Interviewer: Which surface of the target does the binder cover?

Designer: A strand and neighbouring helices of a type II toxin-antitoxin system RelE/ParE family toxin from Pseudomonadota, where a hydrophobic patch lies among charged residues. All structures and binding effects here are computed, not measured.

Interviewer: The target is: MPHQVKFTPRAERHLRDLQHYIAAEAGPQTAGRYIERVIDYCLRLETFPLRGTQRDDLRAGLRVLGFERRVAIAFSVEDAVVVVHGIFYGGQDFERLWRDKS

The starting nanobody, numbered sequentially, is: DVQLVESGGGLVQPGGSLRLSCAASESISRFRPMAWYRQGPGEQRELVAVILSSEFRNYADSVKGRFTISRDNAKNMVYLLMSNLRPEDTAVYYCNRRRDGPWGQGTQVTVSS

The predicted pose of the binder on its target:
């Protein structure tokens, strides 16, 4: 049975922030296309949810998947649901960004 | 498994409007992304609009400013309001929870004078 992918309010806010950032740097058309590709990539977790690197050190059950070496997707697999907790731009600095909300 | 049934298509003149409906057989989480796709004659299926929550929507460039995706989670419905329709919008429109299927029958939209 395929998993359902859900985005938390934090992950949705991250997508909105990323869209605004790219729009300012490269225009709204480029930003929209990039956000579409990020969302589509997350939705692939419905079929192959156990991807990415396990990061239980950051949160029990957390997995982190990279997209185009620029975006880190933080998610967990909880029964038949994939929960996307965050979308982080900035590549390899994901750990700092994950913790920086306090 | 949730079944999705598209409706609301039809024949319309250029500049006209239509509202497509997608009825889900079961409750769909308000956080579950939903999307409309379309496939024109001889074309590959393309993403038209995606909605994560009522606060976040994204559109293909070809329809931005003309189409609006929305959802009513209490009624298990997703909608696509299409305005200022053009002949190039002629296609079978599909509602889907997943990019790779399975696909329903879709609903035909034909824009012609």

Characterise the effect of changing the binder's Phe31 to Met, Glu55 to Asp and Arg99 to Trp.

Designer: Unfavourable: predicted binding suffers, and no reliable pose emerges. Originally, Phe31 in CDR1 rests against the target's Lys6 and Pro9, Glu55 in CDR2 grazes its Arg16, and Arg99 in CDR3 forms a salt bridge with its Asp40. Tryptophan cannot supply that charge, but any of the substitutions could be responsible. The starting design remains the current lead.

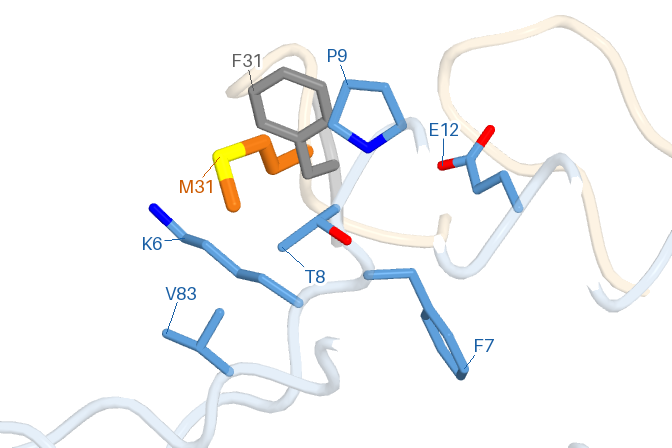
Phe31 to Met near the target's Lys6, Phe7 and Pro9, with the old side chain gray, the new orange and target residues blue. Throughout, dashed lines are the polar contacts of just the one model drawn; the description keeps to bonds found in a majority of the models.

Interviewer: Do Glu55 to Asp and Asp100 to Ala push affinity up or down?

Designer: Up, by prediction. In CDR3, Asp100 only brushes the target's Thr47, whereas Ala100 makes a backbone hydrogen bond to its Glu46, perhaps helped by removing a like charge. Asp55 has no steady contact, but the binder's Ser53 and Ser54 gain hydrogen bonds to the target's Glu12. Although the binder's Arg32 loses its salt bridge to Glu46, both substitutions carry forward.

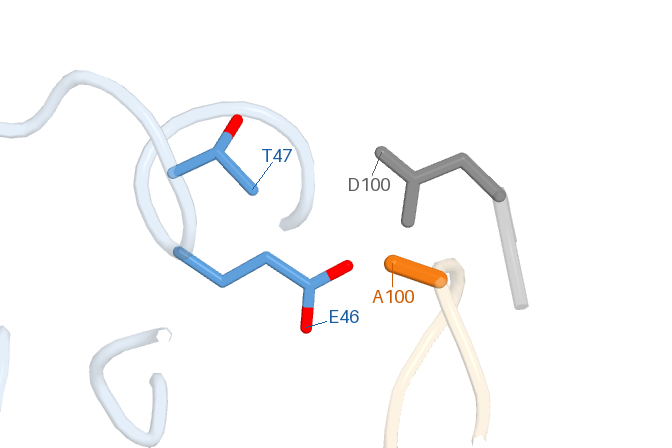
Asp100 to Ala beside the target's Glu46 and Thr47.

Interviewer: What do Ser29 to Asp, Pro33 to Leu and Arg98 to Asn do to binding?

Designer: They strengthen predicted binding. In CDR1, Asp29 forms a salt bridge with the target's Lys6, where serine has no stable contact. Leu33 keeps proline's contact with the target's Phe7 and also reaches Ile39, extending the hydrophobic packing. Position 98 stays peripheral, though the newly gained Glu12 bonds disappear. The credit cannot be divided, and all three join the current lead.

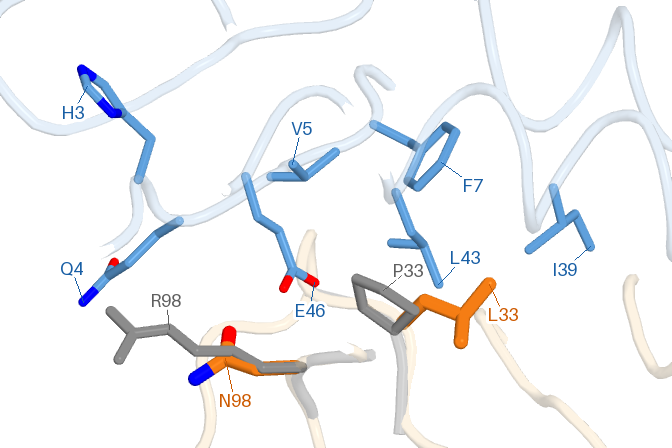
Pro33 to Leu and Arg98 to Asn with the target's Phe7, Ile39 and Glu46.

Interviewer: Is complex formation favoured or disfavoured by Arg97 to Leu?

Designer: Strongly disfavoured in the prediction, with no dependable pose, so arginine stays. It only skims the target's Gln4 and Glu46, so contacts don't explain the loss. It may support CDR3's shape.

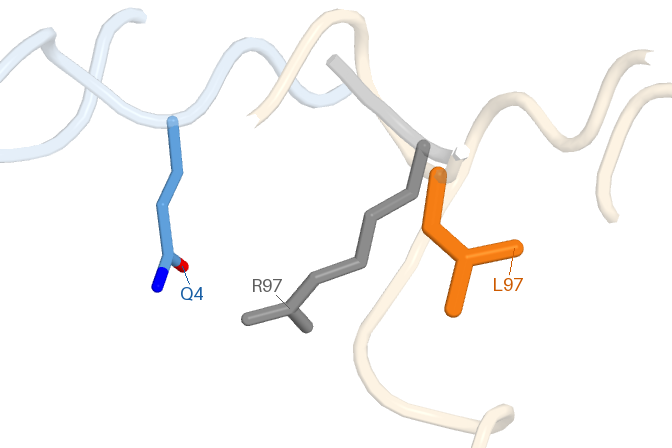
Arg97 to Leu, overlaid on the earlier pose, near the target's Gln4.

Interviewer: How would you characterise Phe31 to Ile?

Designer: Very unfavourable for predicted binding, and it is dropped. Phe31 lies against the target's Lys6 and Pro9 and hydrogen-bonds backbone to backbone with Phe7. Isoleucine merely grazes Gln4, and the binder's Asp29 loses its salt bridge. Branching close to the backbone may disturb the loop's fit along the strand.

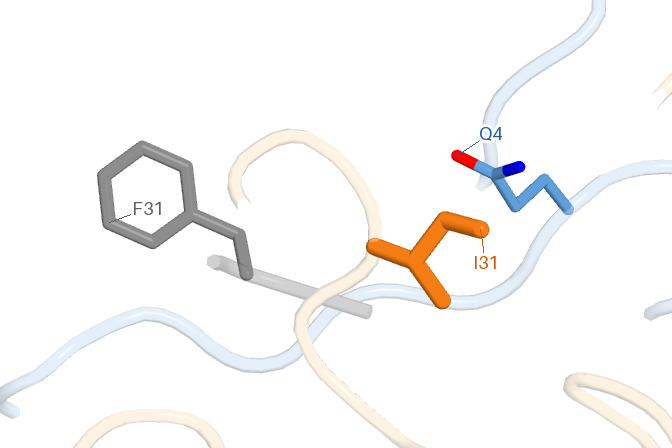
Phe31 to Ile near the target's Gln4, with the old binder overlaid on the new pose.

Interviewer: Your opinion on Ser53 to Gly: affinity up or down?

Designer: Sharply up, as predicted. Serine's hydrogen bond to the target's Glu12 goes, but the binder's Ser54 backbone bonds to Glu12 instead. Its Asp55 gains a salt bridge with the target's Arg16, despite nearing Glu12's like charge. Glycine's small size and flexibility plausibly let CDR2 settle against this helix. This candidate becomes the current lead.

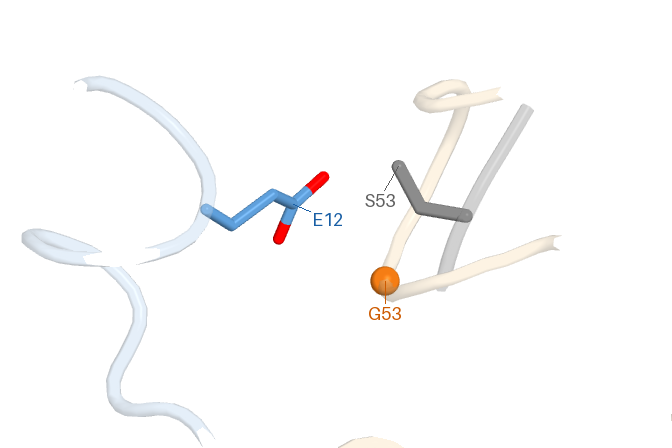
Ser53 to Gly beside the target's Glu12.

Interviewer: What does Phe31 to Gly do?

Designer: It greatly weakens predicted binding, so phenylalanine stays. The backbone bond to the target's Phe7 survives, but packing against Pro9 goes, as does the binder's Asp55 bridge to Arg16. The backbone bond alone seems insufficient; a side chain may steady the loop.

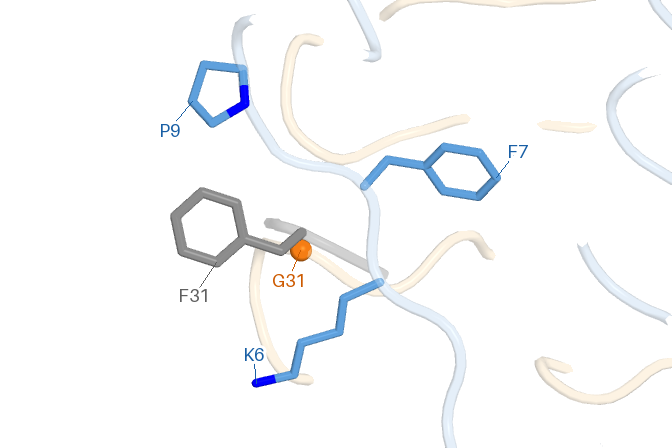
Phe31 to Gly with the target's Lys6, Phe7 and Pro9.

Interviewer: Do Leu33 to Phe, Leu52 to His and Phe56 to Leu favour the complex?

Designer: They heavily disfavour it in the prediction, leaving no trustworthy pose, and are discarded. In the current lead, both leucines touch the target's Phe7, while Phe56 in CDR2 spans its Leu15, Arg16, Gln19, Ile35 and Ile39. Changing size and polarity together probably spoils this largely hydrophobic fit.

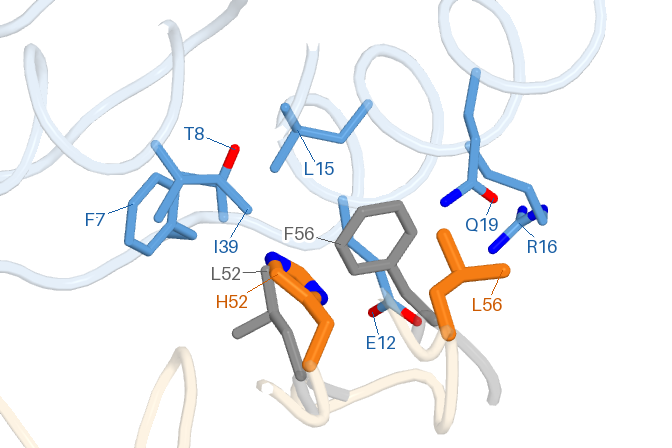
Phe56 to Leu and Leu52 to His, overlaid on the earlier pose, near the target's Phe7, Leu15 and Ile39.

Interviewer: Characterise Leu33 to Pro, Leu52 to Phe and Gly101 to Asp.

Designer: Very unfavourable: predicted binding falls, with no convincing pose, and none is kept. Proline may give up leucine's reach to the target's Ile39, and a ring at 52 may crowd its Phe7 and Glu12. Gly101 has no steady contact, but could matter to CDR3's shape.

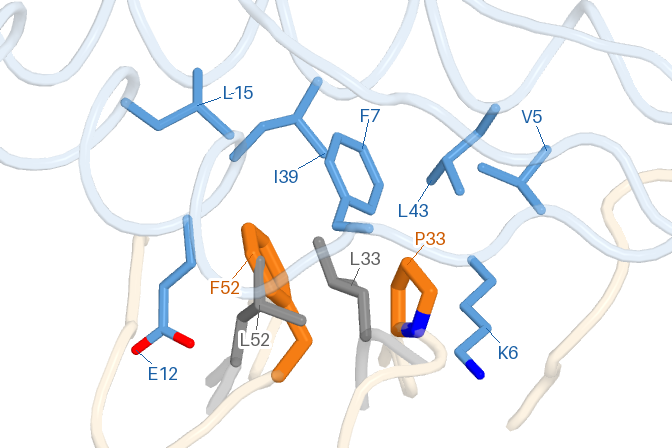
Leu52 to Phe and Leu33 to Pro around the target's Phe7, Glu12 and Ile39.

Interviewer: Which way do Phe31 to Thr, Leu52 to Tyr and Phe56 to Trp push affinity?

Designer: Far down, according to the prediction, with no settled pose, so the current lead stands. Threonine branches like isoleucine beside the target's strand, and the larger rings may crowd its Phe7 and the helices. No single culprit is established.

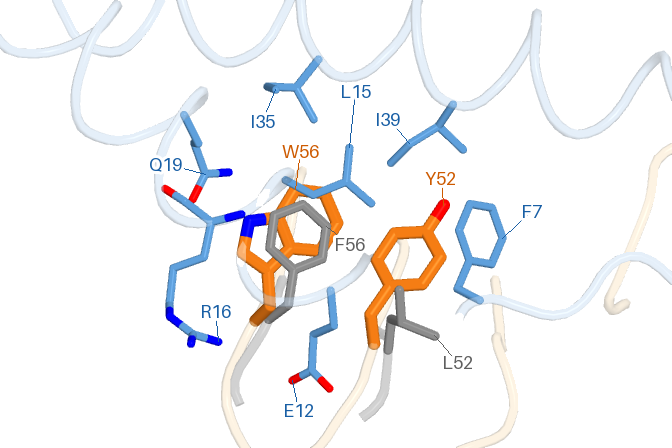
Phe56 to Trp and Leu52 to Tyr, overlaid on the earlier pose, near the target's Phe7, Arg16 and Ile35.

Interviewer: What does Phe56 to Trp do alone?

Designer: It weakens predicted binding considerably and is dropped. Tryptophan retains most of phenylalanine's contacts and adds a hydrogen bond to the target's Gln19, but loses Leu15, while the binder's Asp55 bridge to Arg16 breaks. The larger ring apparently sits less well, and the extra bond does not compensate.

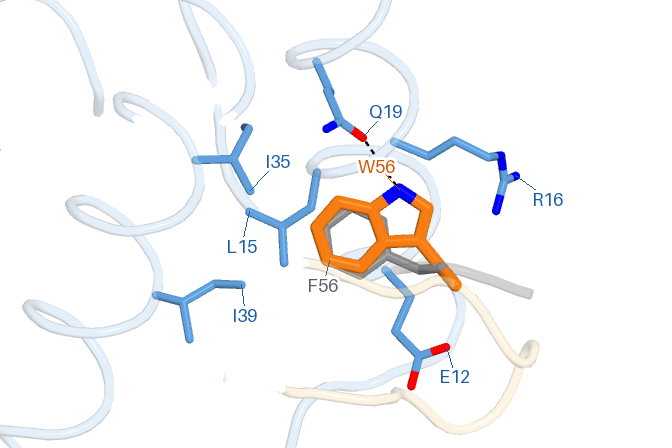
Phe56 to Trp among the target's Leu15, Arg16, Gln19, Ile35 and Ile39.

Interviewer: Is the complex favoured by Leu33 to Trp, Gly53 to Asn and Asn58 to Arg?

Designer: Strongly disfavoured, as modelled, without a credible pose; none carries forward. Asn58 in CDR2 hydrogen-bonds to the target's Gln19 and Gly32 backbone, a close fit that arginine may be too long for. The other substitutions add bulk near its Phe7 and Glu12, so the cause is unresolved.

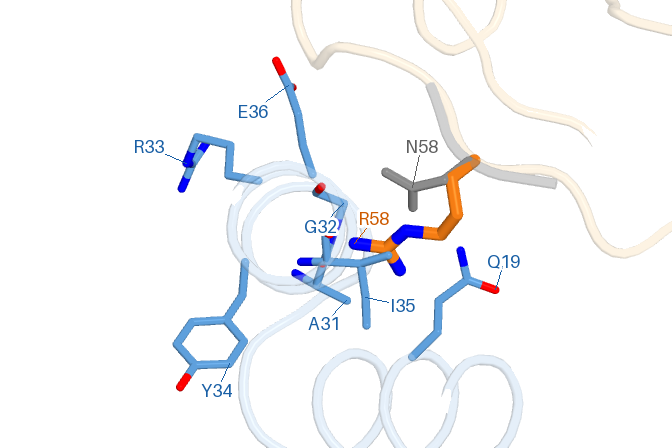
Asn58 to Arg, overlaid on the earlier pose, near the target's Gln19, Gly32 and Ile35.

Interviewer: Characterise Phe31 to Tyr, Gly53 to Tyr and Asn98 to Lys.

Designer: Very unfavourable for predicted binding, so they are set aside. The pose shifts: position 53 leaves the target's Glu12 to bond with its Val5 backbone and Glu46. Tyr31 and Lys98 have no lasting contacts, and the binder's Asp29 loses Lys6. New bonds seem unable to replace the original arrangement.

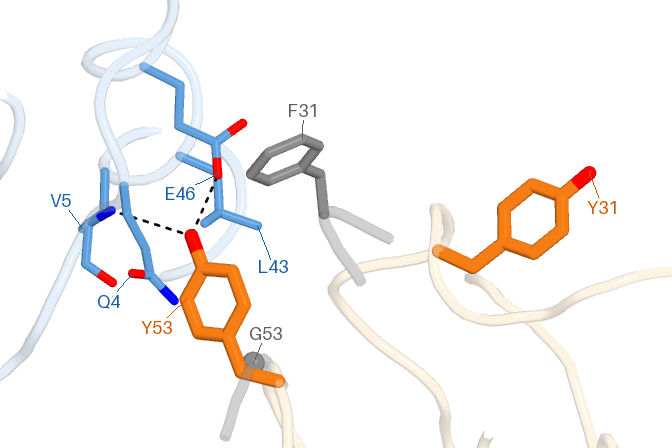
Phe31 to Tyr and Gly53 to Tyr near the target's Gln4, Val5 and Glu46, with the old binder overlaid on the new pose.

Interviewer: Would Gly53 to Leu with Arg57 to Phe move affinity up or down?

Designer: Steeply down in the prediction, with no reliable pose, and both are dropped. Leucine may crowd the target's Glu12, which glycine just brushes. Arg57 in CDR2 bonds to the target's Gln19 through its backbone, so contacts say little about phenylalanine's share.

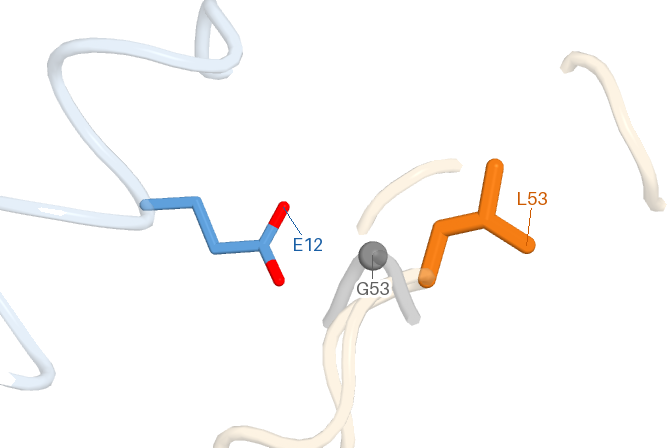
Gly53 to Leu, overlaid on the earlier pose, beside the target's Glu12.

Interviewer: What does Arg57 to Pro do to binding?

Designer: It severely weakens predicted binding and leaves the pose uncertain, so arginine stays. Proline lacks an amide hydrogen and restricts the backbone, either of which could disrupt the bond to the target's Gln19.

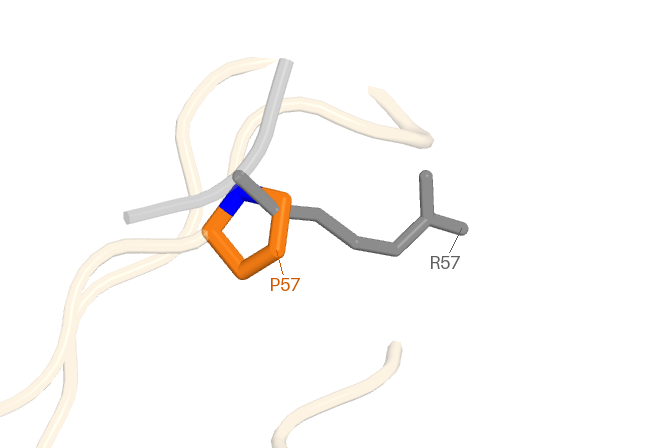
Arg57 to Pro, with no target residue close enough to draw.

Interviewer: Is complex formation favoured or disfavoured by Arg57 to Lys and Tyr59 to Phe?

Designer: Neither; predicted binding is about the same, and the current lead stands. Lysine preserves the charge and the backbone bond to the target's Gln19. Phenylalanine grazes its Gly32 just as tyrosine does, suggesting the hydroxyl contributes little.

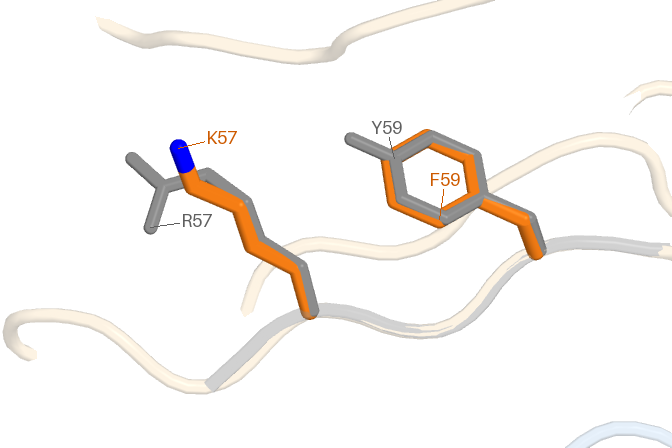
Arg57 to Lys and Tyr59 to Phe, with no target residue close enough to draw.

Interviewer: Characterise Phe31 to Glu.

Designer: Neutral: predicted binding barely changes, and phenylalanine is retained. Glutamate keeps the backbone bond to the target's Phe7 and lies against Lys6 and Phe7 instead of Pro9. A ring therefore seems unnecessary, provided the side chain can lie along the strand.

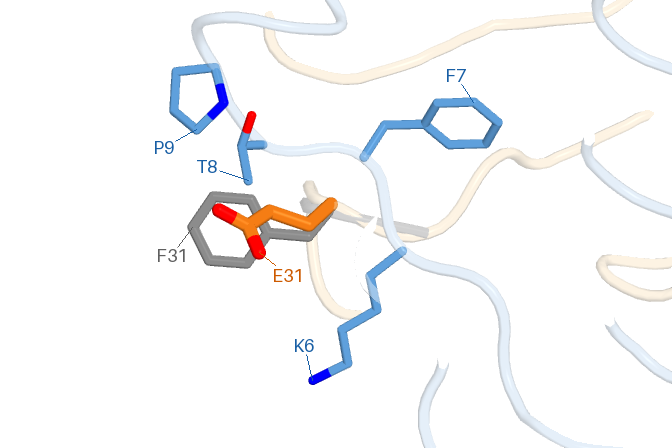
Phe31 to Glu beside the target's Lys6, Phe7 and Pro9.

Interviewer: Which design comes out best overall?

Designer: The candidate that introduces Gly53, which also carries Asp29, Leu33, Asp55, Asn98 and Ala100. Its predicted binding is far better than the start's, with a confidently modelled interface.

Its sequence is: DVQLVESGGGLVQPGGSLRLSCAASESIDRFRLMAWYRQGPGEQRELVAVILGSDFRNYADSVKGRFTISRDNAKNMVYLLMSNLRPEDTAVYYCNRNRAGPWGQGTQVTVSS

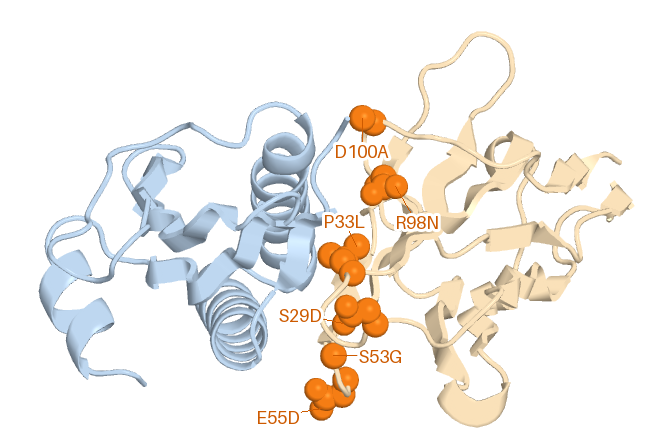
The final complex, target pale blue and binder pale orange, with side chains that differ from the start as orange spheres.

Interviewer: What does this target want from a binder?

Designer: The predictions favour leucines at binder positions 33 and 52 against the target's Phe7, with phenylalanine at 56 over its Leu15, Ile35 and Ile39. Position 31 suits phenylalanine or glutamate, 53 glycine, and 57 arginine or lysine, with Asn58 bonding to the target's Gln19. Around these, the binder's Asp29, Asp55, Asp61 and Arg99 pair with the target's Lys6, Arg16, Arg33 and Asp40, respectively.

They disfavour isoleucine or glycine at 31, tryptophan at 56, proline at 57 and leucine at 97. Extra bulk at 33, 52 or 53 also looks risky, though that evidence comes only from combined substitutions.